# Substitutions in a nanobody against whitefly protein D2

An aspartate on a loop of protein D2 isoform X1, from the whitefly Bemisia tabaci, meets all three CDR loops of the starting nanobody. Nearby lie a short helix and several aromatic side chains. All structures and binding outcomes here come from computation, not measurement.

Target sequence, possibly a single domain: MHVLSPWFTCSFGQLTPDEKQKFAKFNIYPGITMLPPLNLLKVSYHYKNVETGNYLQTYEITDAPVFLQWPREIGAYYILFLLGPDIPTQDRPLYKYGQHWVIANIAGNRVDDADVLVEYAGLTHHYLKGPHRMVFLVFKQNYNFTMEFDLPRLTKNLSGNERLNFSIQNFVDTYYLGRPVAANFFQVYTY

Starting binder: DVQLVESGGGVVQPGGSLRLSCVASGYTSSIAAMGWYRQAPGKEREKVAHILRNGITLYADSAKGRFTISRDESKNTVYLQMNSLRPEDTAAYYCRAVDYYTQDAYWGQGTLVTVSS

A model of the two together, with the target as the first chain:
Amino acid sequence: MHVLSPWFTCSFGQLTPDEKQKFAKFNIYPGITMLPPLNLLKVSYHYKNVETGNYLQTYEITDAPVFLQWPREIGAYYILFLLGPDIPTQDRPLYKYGQHWVIANIAGNRVDDADVLVEYAGLTHHYLKGPHRMVFLVFKQNYNFTMEFDLPRLTKNLSGNERLNFSIQNFVDTYYLGRPVAANFFQVYTY
Amino acid sequence: DVQLVESGGGVVQPGGSLRLSCVASGYTSSIAAMGWYRQAPGKEREKVAHILRNGITLYADSAKGRFTISRDESKNTVYLQMNSLRPEDTAAYYCRAVDYYTQDAYWGQGTLVTVSS
Repeated sequence: MHVLSPWFTCSFGQLTPDEKQKFAKFNIYPGITMLPPLNLLKVSYHYKNVETGNYLQTYEITDAPVFLQWPREIGAYYILFLLGPDIPTQDRPLYKYGQHWVIANIAGNRVDDADVLVEYAGLTHHYLKGPHRMVFLVFKQNYNFTMEFDLPRLTKNLSGNERLNFSIQNFVDTYYLGRPVAANFFQVYTY
Repeated sequence: DVQLVESGGGVVQPGGSLRLSCVASGYTSSIAAMGWYRQAPGKEREKVAHILRNGITLYADSAKGRFTISRDESKNTVYLQMNSLRPEDTAAYYCRAVDYYTQDAYWGQGTLVTVSS
């Protein structure tokens, strides 16, 4: 059955057994999400791809990814998160979760109407020395039209404190987002 | 801080109706969404319905067509009208409010609903 365009029917990066094991090893699922993601999110920064827990350098993540791909349905809308669970440290994550990027109302057919709720920020001063996970999550929104999400709009110029303590699972529950349609993650080591 | 007080629970026969109320007090200006969860004995707490600040309502599949969530903003009160009640609706019903900034949840103490013949 061919109900979707080739662009929308291409399922890139369904989780392999190795990728599922890495998600479990790094406690992405069930630790950060209560439901397993369906697909691997393809994420490219300018100089390096995200590959299920690989290390990126701080300078490599200063700017937002240049390429994002997940299975999209025509007429659907999506919300994307980049979250930091390990704030200030992985061992004592007192301020989880940090909001590094939140884009809502992303159209399944690449329409330009997406809403930047939280402007992209790379690593902030809140991350103390050590390894830090950075987690991408994409959810399909519950309706075939844009939604208003009730949270503060955060810009790059804020101190970053407003980015802290974000309760992702409560947000998912409130908006009935269900399981992530795609996810990926990487690590950064703070010197 | 936000405090939530539920009322309206009780015992009804199958096919009956109940209306639950939840009154919010305290720093209510920080509330983004309100809603209802329920927990039957031996089961996990599950979503029932939510109402967003902009008035959009969201329902769990088990509630669609039978339950209606509504809000009286002048009283900081959210209602759950439950119709066509079934024995499987028997549970403690909890009011939930969500903080605008962190999305943290505040919970009421619950009100018991029993549907039995």

The aspartate is target D150. Numbering is sequential along each chain rather than following an antibody scheme. Each variant is built on and compared with the working design, the best so far.

## T57A + Q103S

Does T57A + Q103S weaken or strengthen predicted binding? It weakens it greatly, and no reliable pose emerges. In CDR2, T57 hydrogen-bonds through its backbone to target Y143. In CDR3, Q103 rests against target F166 and F171, and its backbone bonds to N170. Serine may be too short to cover those rings, but the two substitutions cannot be judged separately.

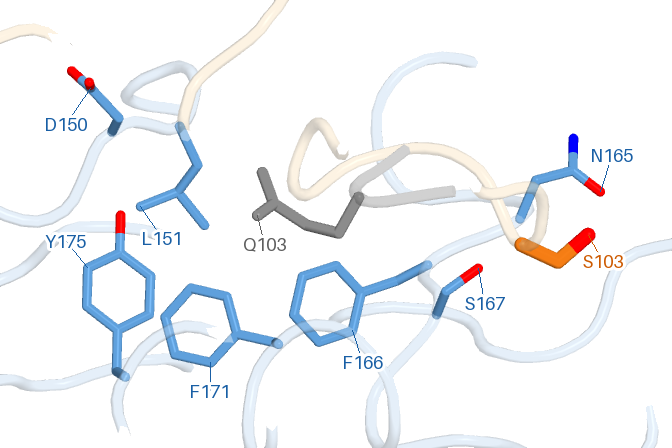
Q103S overlaid on the earlier pose near target F166, S167 and F171, with the old side chain gray, the new one orange and target residues blue. Throughout, dashed lines are the polar contacts of just the one model drawn; the text follows the consensus of the predictions, so the two can differ.

## Y100R

What does Y100R do to the modelled strength of the complex? It weakens it. The CDR3 tyrosine lies across target D150, L151 and P152. Arginine forms a salt bridge with D150 but leaves the other two, although binder Q103 now reaches L151. In this setting, the charge pair apparently cannot repay the lost packing. The starting design stays.

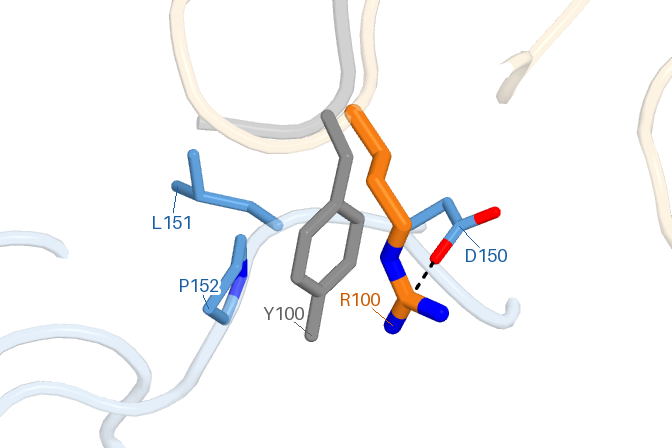
Y100R beside target D150, L151 and P152.

## R96Y + D104G

Is R96Y + D104G expected to help, hurt or be neutral? It hurts badly, leaving the pose uncertain. Within CDR3, R96 hydrogen-bonds to target T174 and the backbone of N170, while D104 bonds to target S167. Tyrosine cannot copy arginine's spread of hydrogen-bond donors, and glycine has no side chain, so either could be responsible.

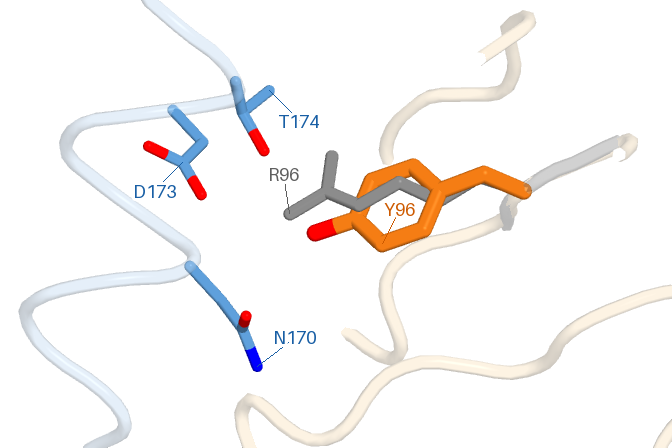
R96Y overlaid on the earlier pose near target N170, D173 and T174.

## I56F + T102F

Does I56F + T102F weaken or strengthen predicted binding? It strengthens it, and this becomes the working design. In CDR2, I56 only grazes target Y143, whereas F56 packs against Y143, F145 and M147. In CDR3, F102 keeps threonine's backbone-to-backbone bond with target S167 and adds packing against L151, F166, F171, T174 and Y175.

The pose shifts, bringing new contacts from binder R96 and V98 to target N170, and from binder Y101 to target E162. Both rings plausibly help by burying hydrophobic surface, though their shares are unknown.

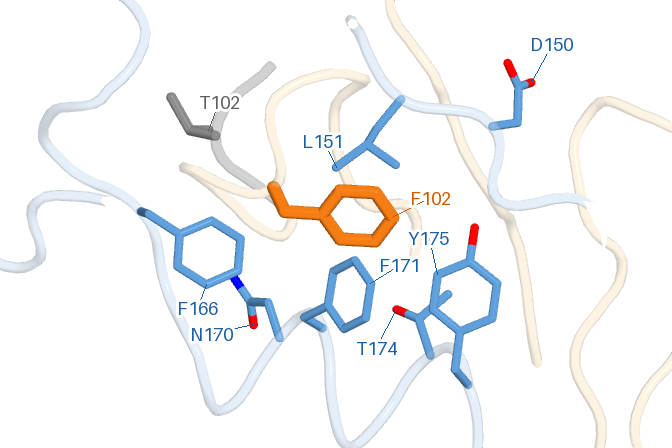
T102F among target L151, F166, F171, T174 and Y175.

## F102T + D104P

What does F102T + D104P do to the modelled complex? It weakens it sharply, and the binder has no dependable placement. Threonine gives up the ring seated among the target's hydrophobic residues. D104 by now only brushes target N170, but proline could distort the CDR3 backbone, so the blame may be shared.

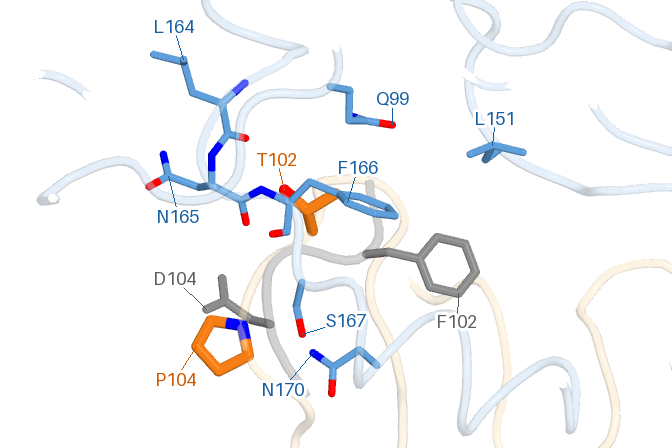
F102T + D104P overlaid on the earlier pose near target L151, F166, S167 and N170.

## L52E

Does L52E help, hurt or make no difference in the prediction? It hurts greatly, with no trustworthy pose. L52 in CDR2 packs against target Y175. Glutamate probably suits this spot poorly because it replaces a snug hydrophobic contact with a charge that is costly to bury.

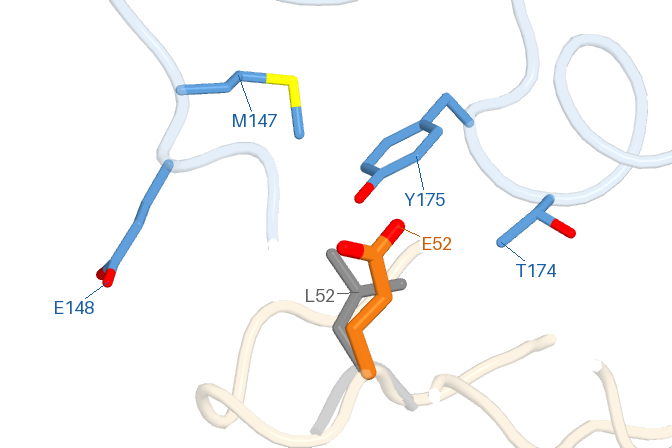
L52E overlaid on the earlier pose near target M147, E148, T174 and Y175.

## R53S + F56L

Is R53S + F56L expected to weaken or strengthen binding? It weakens it greatly, and the pose is unresolved. Serine cannot keep the salt bridge from R53 in CDR2 to target D150, and leucine offers target Y143, F145 and M147 less surface than F56 does. Either loss might account for the result.

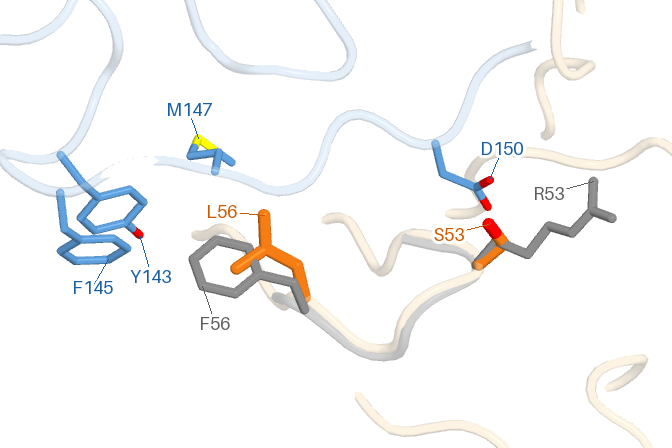
R53S + F56L overlaid on the earlier pose near target Y143, F145, M147 and D150.

## Y101F

What does Y101F do to the predicted strength of the complex? It lowers it steeply, leaving no credible pose. Y101 in CDR3 lies against target P152 and E162. Phenylalanine removes only the hydroxyl, which makes no evident hydrogen bond to the target, so the contacts do not explain the drop.

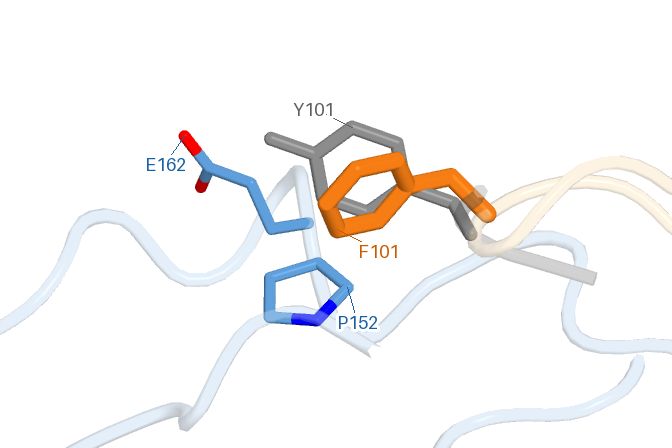
Y101F overlaid on the earlier pose near target P152 and E162.

## Y100R with F56 and F102 present

Does Y100R help, hurt or stay neutral in this background? It helps predicted binding and joins the working design. Arginine again trades packing on target D150, L151 and P152 for a salt bridge to D150, and binder A32 and F102 gain contact with that aspartate.

The same substitution hurts the starting design. One possible reason is that F102 now covers target L151, making the tyrosine's packing easier to spare.

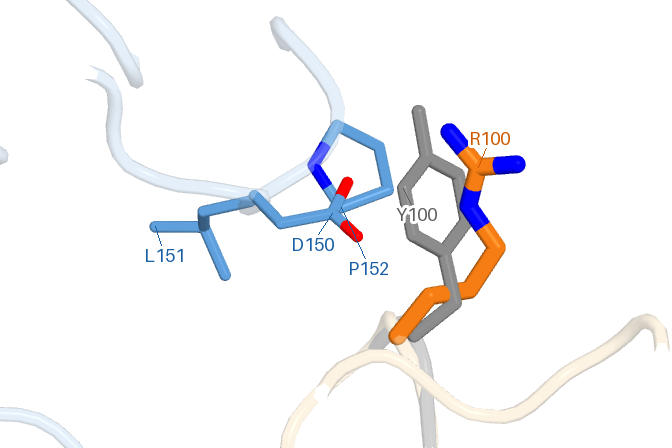
Y100R beside target D150, L151 and P152.

## L52Y + F102S

Does L52Y + F102S weaken or strengthen modelled binding? It weakens it greatly. Y52 keeps leucine's contact with target Y175, and also packs on T174 and bonds to its backbone. S102, however, merely skims target N165 and S167, losing the ring's packing and the backbone bond.

The pose shifts, binder R96 loses a bond to target N170, and binder V98 leaves N170 and T174. The vacated hydrophobic site is a likely cause, though Y52 may contribute.

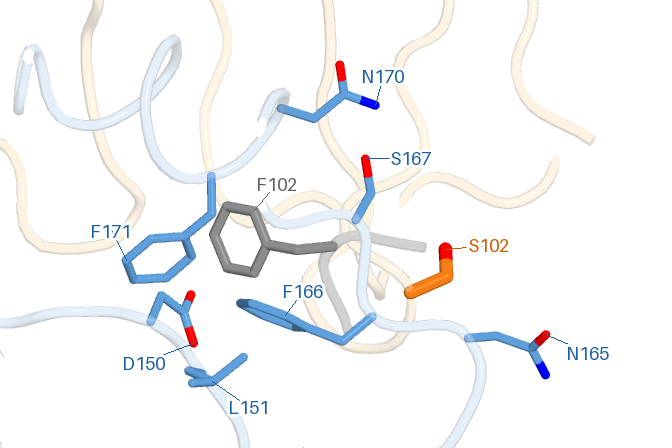
F102S near target L151, N165, F166, S167 and F171.

## A32D + A105P

What does A32D + A105P do to the computed complex? It weakens it severely, and no clear pose remains. A32 in CDR1 sits against target D150, where another aspartate would be expected to repel. A105 in CDR3 hardly meets target N170, but proline could bend the loop. Neither effect is isolated.

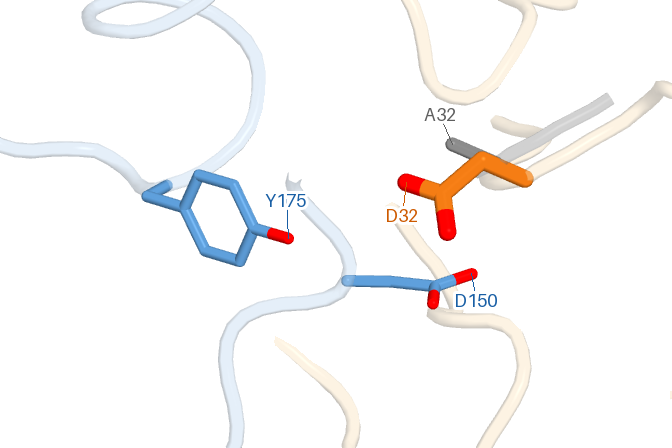
A32D near target D150 and Y175.

## L52T

Is L52T predicted to help, hurt or be neutral? It hurts badly. Threonine still touches target Y175, but binder R53 loses its salt bridge to target D150, and binder R96 loses its bonds to target T174 and the N170 backbone. Leucine's size and shape may seat the binder so that these polar contacts can form.

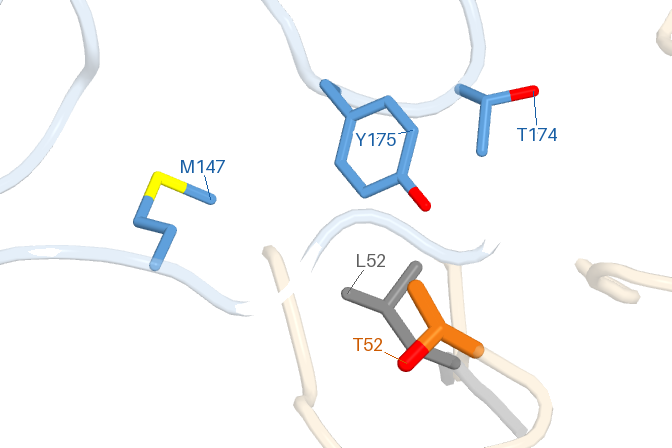
L52T near target M147, T174 and Y175.

## L58Y + F102T

Does L58Y + F102T weaken or strengthen predicted binding? It weakens it greatly, with no convincing pose. L58 in CDR2 nestles against target Y143, Y175 and Y176, where tyrosine might be too bulky. Threonine again removes the ring at binder position 102, so this variant says little about Y58 alone.

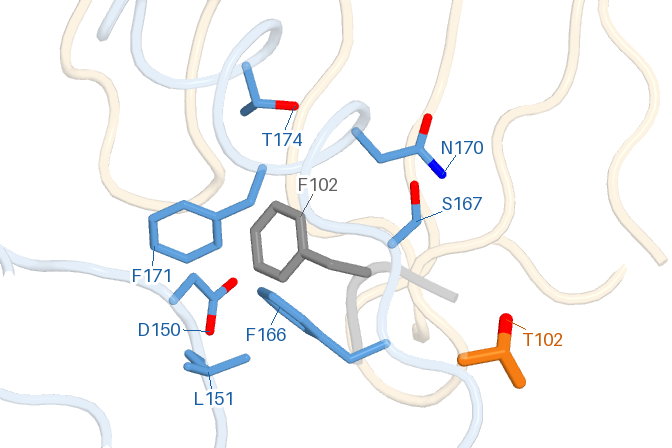
F102T overlaid on the earlier pose near target L151, F166, F171 and T174.

## F102L

What does F102L do to the modelled strength of the complex? It reduces it sharply. Leucine keeps target L151, F171 and the S167 backbone bond, and adds a bond from its backbone to N170, but loses D150, F166, T174 and Y175. Binder A32, R96 and Y101 also shed contacts. This lone substitution suggests that hydrophobicity is not enough: the site favors a broad, flat ring.

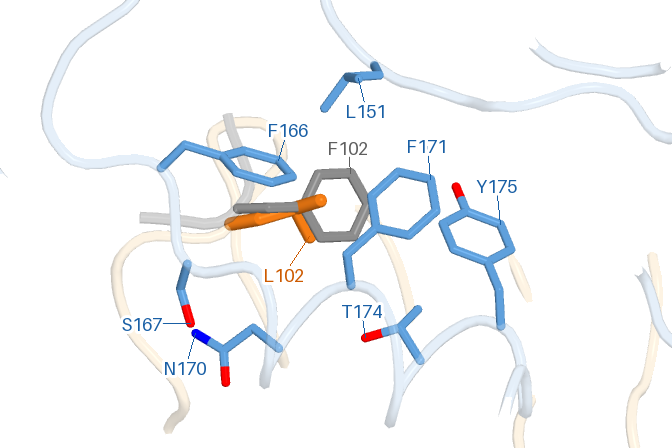
F102L among target L151, F166, F171, T174 and Y175.

## F56V + R100Y

Does F56V + R100Y help, hurt or leave predicted binding alone? It hurts greatly. Valine abandons target Y143, F145 and M147, while Y100 exchanges the D150 salt bridge for packing on target D150, L151 and P152. Binder A32 and F102 leave D150, N54 moves its bond from the side chain of target E148 to the backbone, and T57 regains its bond to target Y143. Both substitutions probably cost something, since one empties a hydrophobic patch and the other reverses a gain.

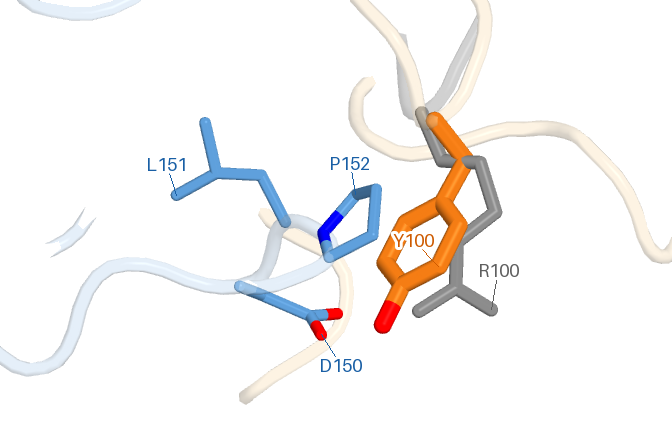
R100Y beside target D150, L151 and P152.

## R96H

Is R96H expected to weaken or strengthen binding? It weakens it greatly, and the pose becomes unreliable. R96 bonds to target T174 and to both the side chain and backbone of N170. Histidine, shorter and mostly uncharged, probably cannot span these partners on the helix.

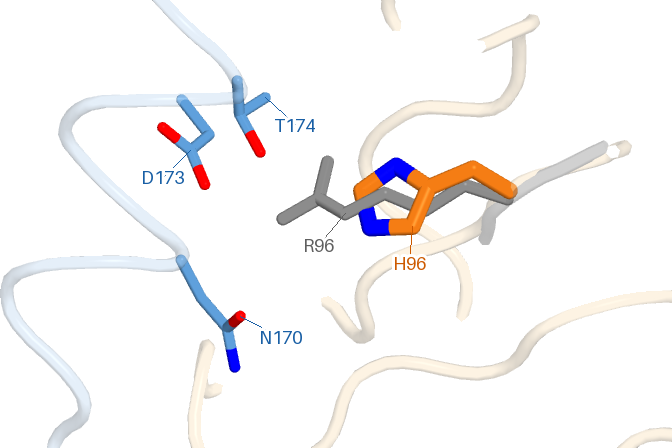
R96H overlaid on the earlier pose near target N170, D173 and T174.

## T57S

What does T57S do to the predicted strength of the complex? Nothing notable, and the working design keeps threonine. Both side chains only brush target Y143, so the missing methyl group seems to matter little. Binder F102 loses contact with target D150 at no apparent cost.

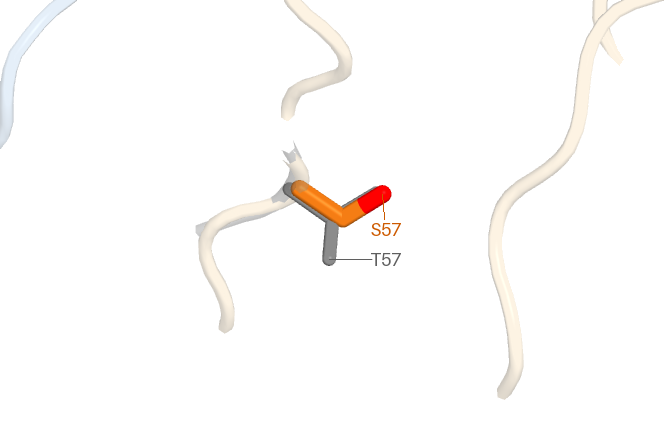
T57S, with no target residue close enough to draw.

## I31Q + Y101T

Is I31Q + Y101T predicted to help, hurt or be neutral? It helps, and both substitutions are kept. In CDR1, Q31 grazes target D150 just as isoleucine does. T101 gives up tyrosine's packing on target P152 and E162, only skimming L151, P152 and F166. Binder R100 now packs against target D150, while F102 withdraws from it. These small changes do not clearly explain the gain, and neither substitution can take the credit alone.

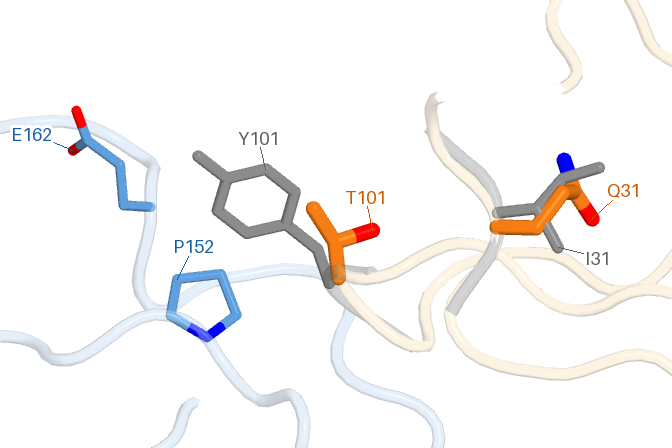
I31Q + Y101T, with target P152 and E162.

## The resulting design

The best design carries I31Q + I56F + Y100R + Y101T + T102F. It has a confidently modelled interface and is predicted to bind far better than the start.

Final sequence: DVQLVESGGGVVQPGGSLRLSCVASGYTSSQAAMGWYRQAPGKEREKVAHILRNGFTLYADSAKGRFTISRDESKNTVYLQMNSLRPEDTAAYYCRAVDRTFQDAYWGQGTLVTVSS

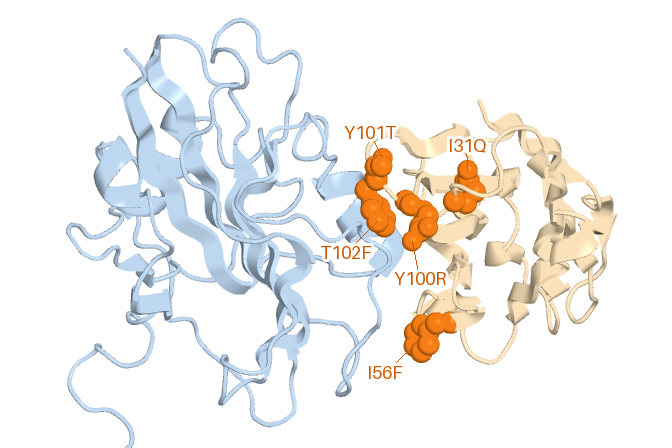
The whole final complex, with the target pale blue, the binder pale orange and side chains that differ from the start as orange spheres.

## What this target wants from a binder

The predictions favor phenylalanine at binder position 102, among target L151, F166, F171, T174 and Y175, with its backbone bonded to S167. They also favor phenylalanine at binder position 56, against target Y143, F145 and M147, although that position never changes alone. Binder L52 and L58 cover target Y175, with L58 also reaching Y176.

Arginines supply the main polar contacts. Binder R96 bonds to target N170 and T174, and binder R53 and R100 pair with target D150, though R100 is favored only with both phenylalanines present. Binder K47, H50 and N54 meet target D173, Y176 and E148 respectively, but go untested. Binder position 57 tolerates serine, and position 101 accepts threonine alongside Q31, yet fares poorly with phenylalanine.

The predictions argue against shrinking either phenylalanine, making L52 polar or replacing R96. Less certainly, since the evidence comes from paired substitutions, they disfavor an acidic side chain facing target D150 and proline at the end of CDR3.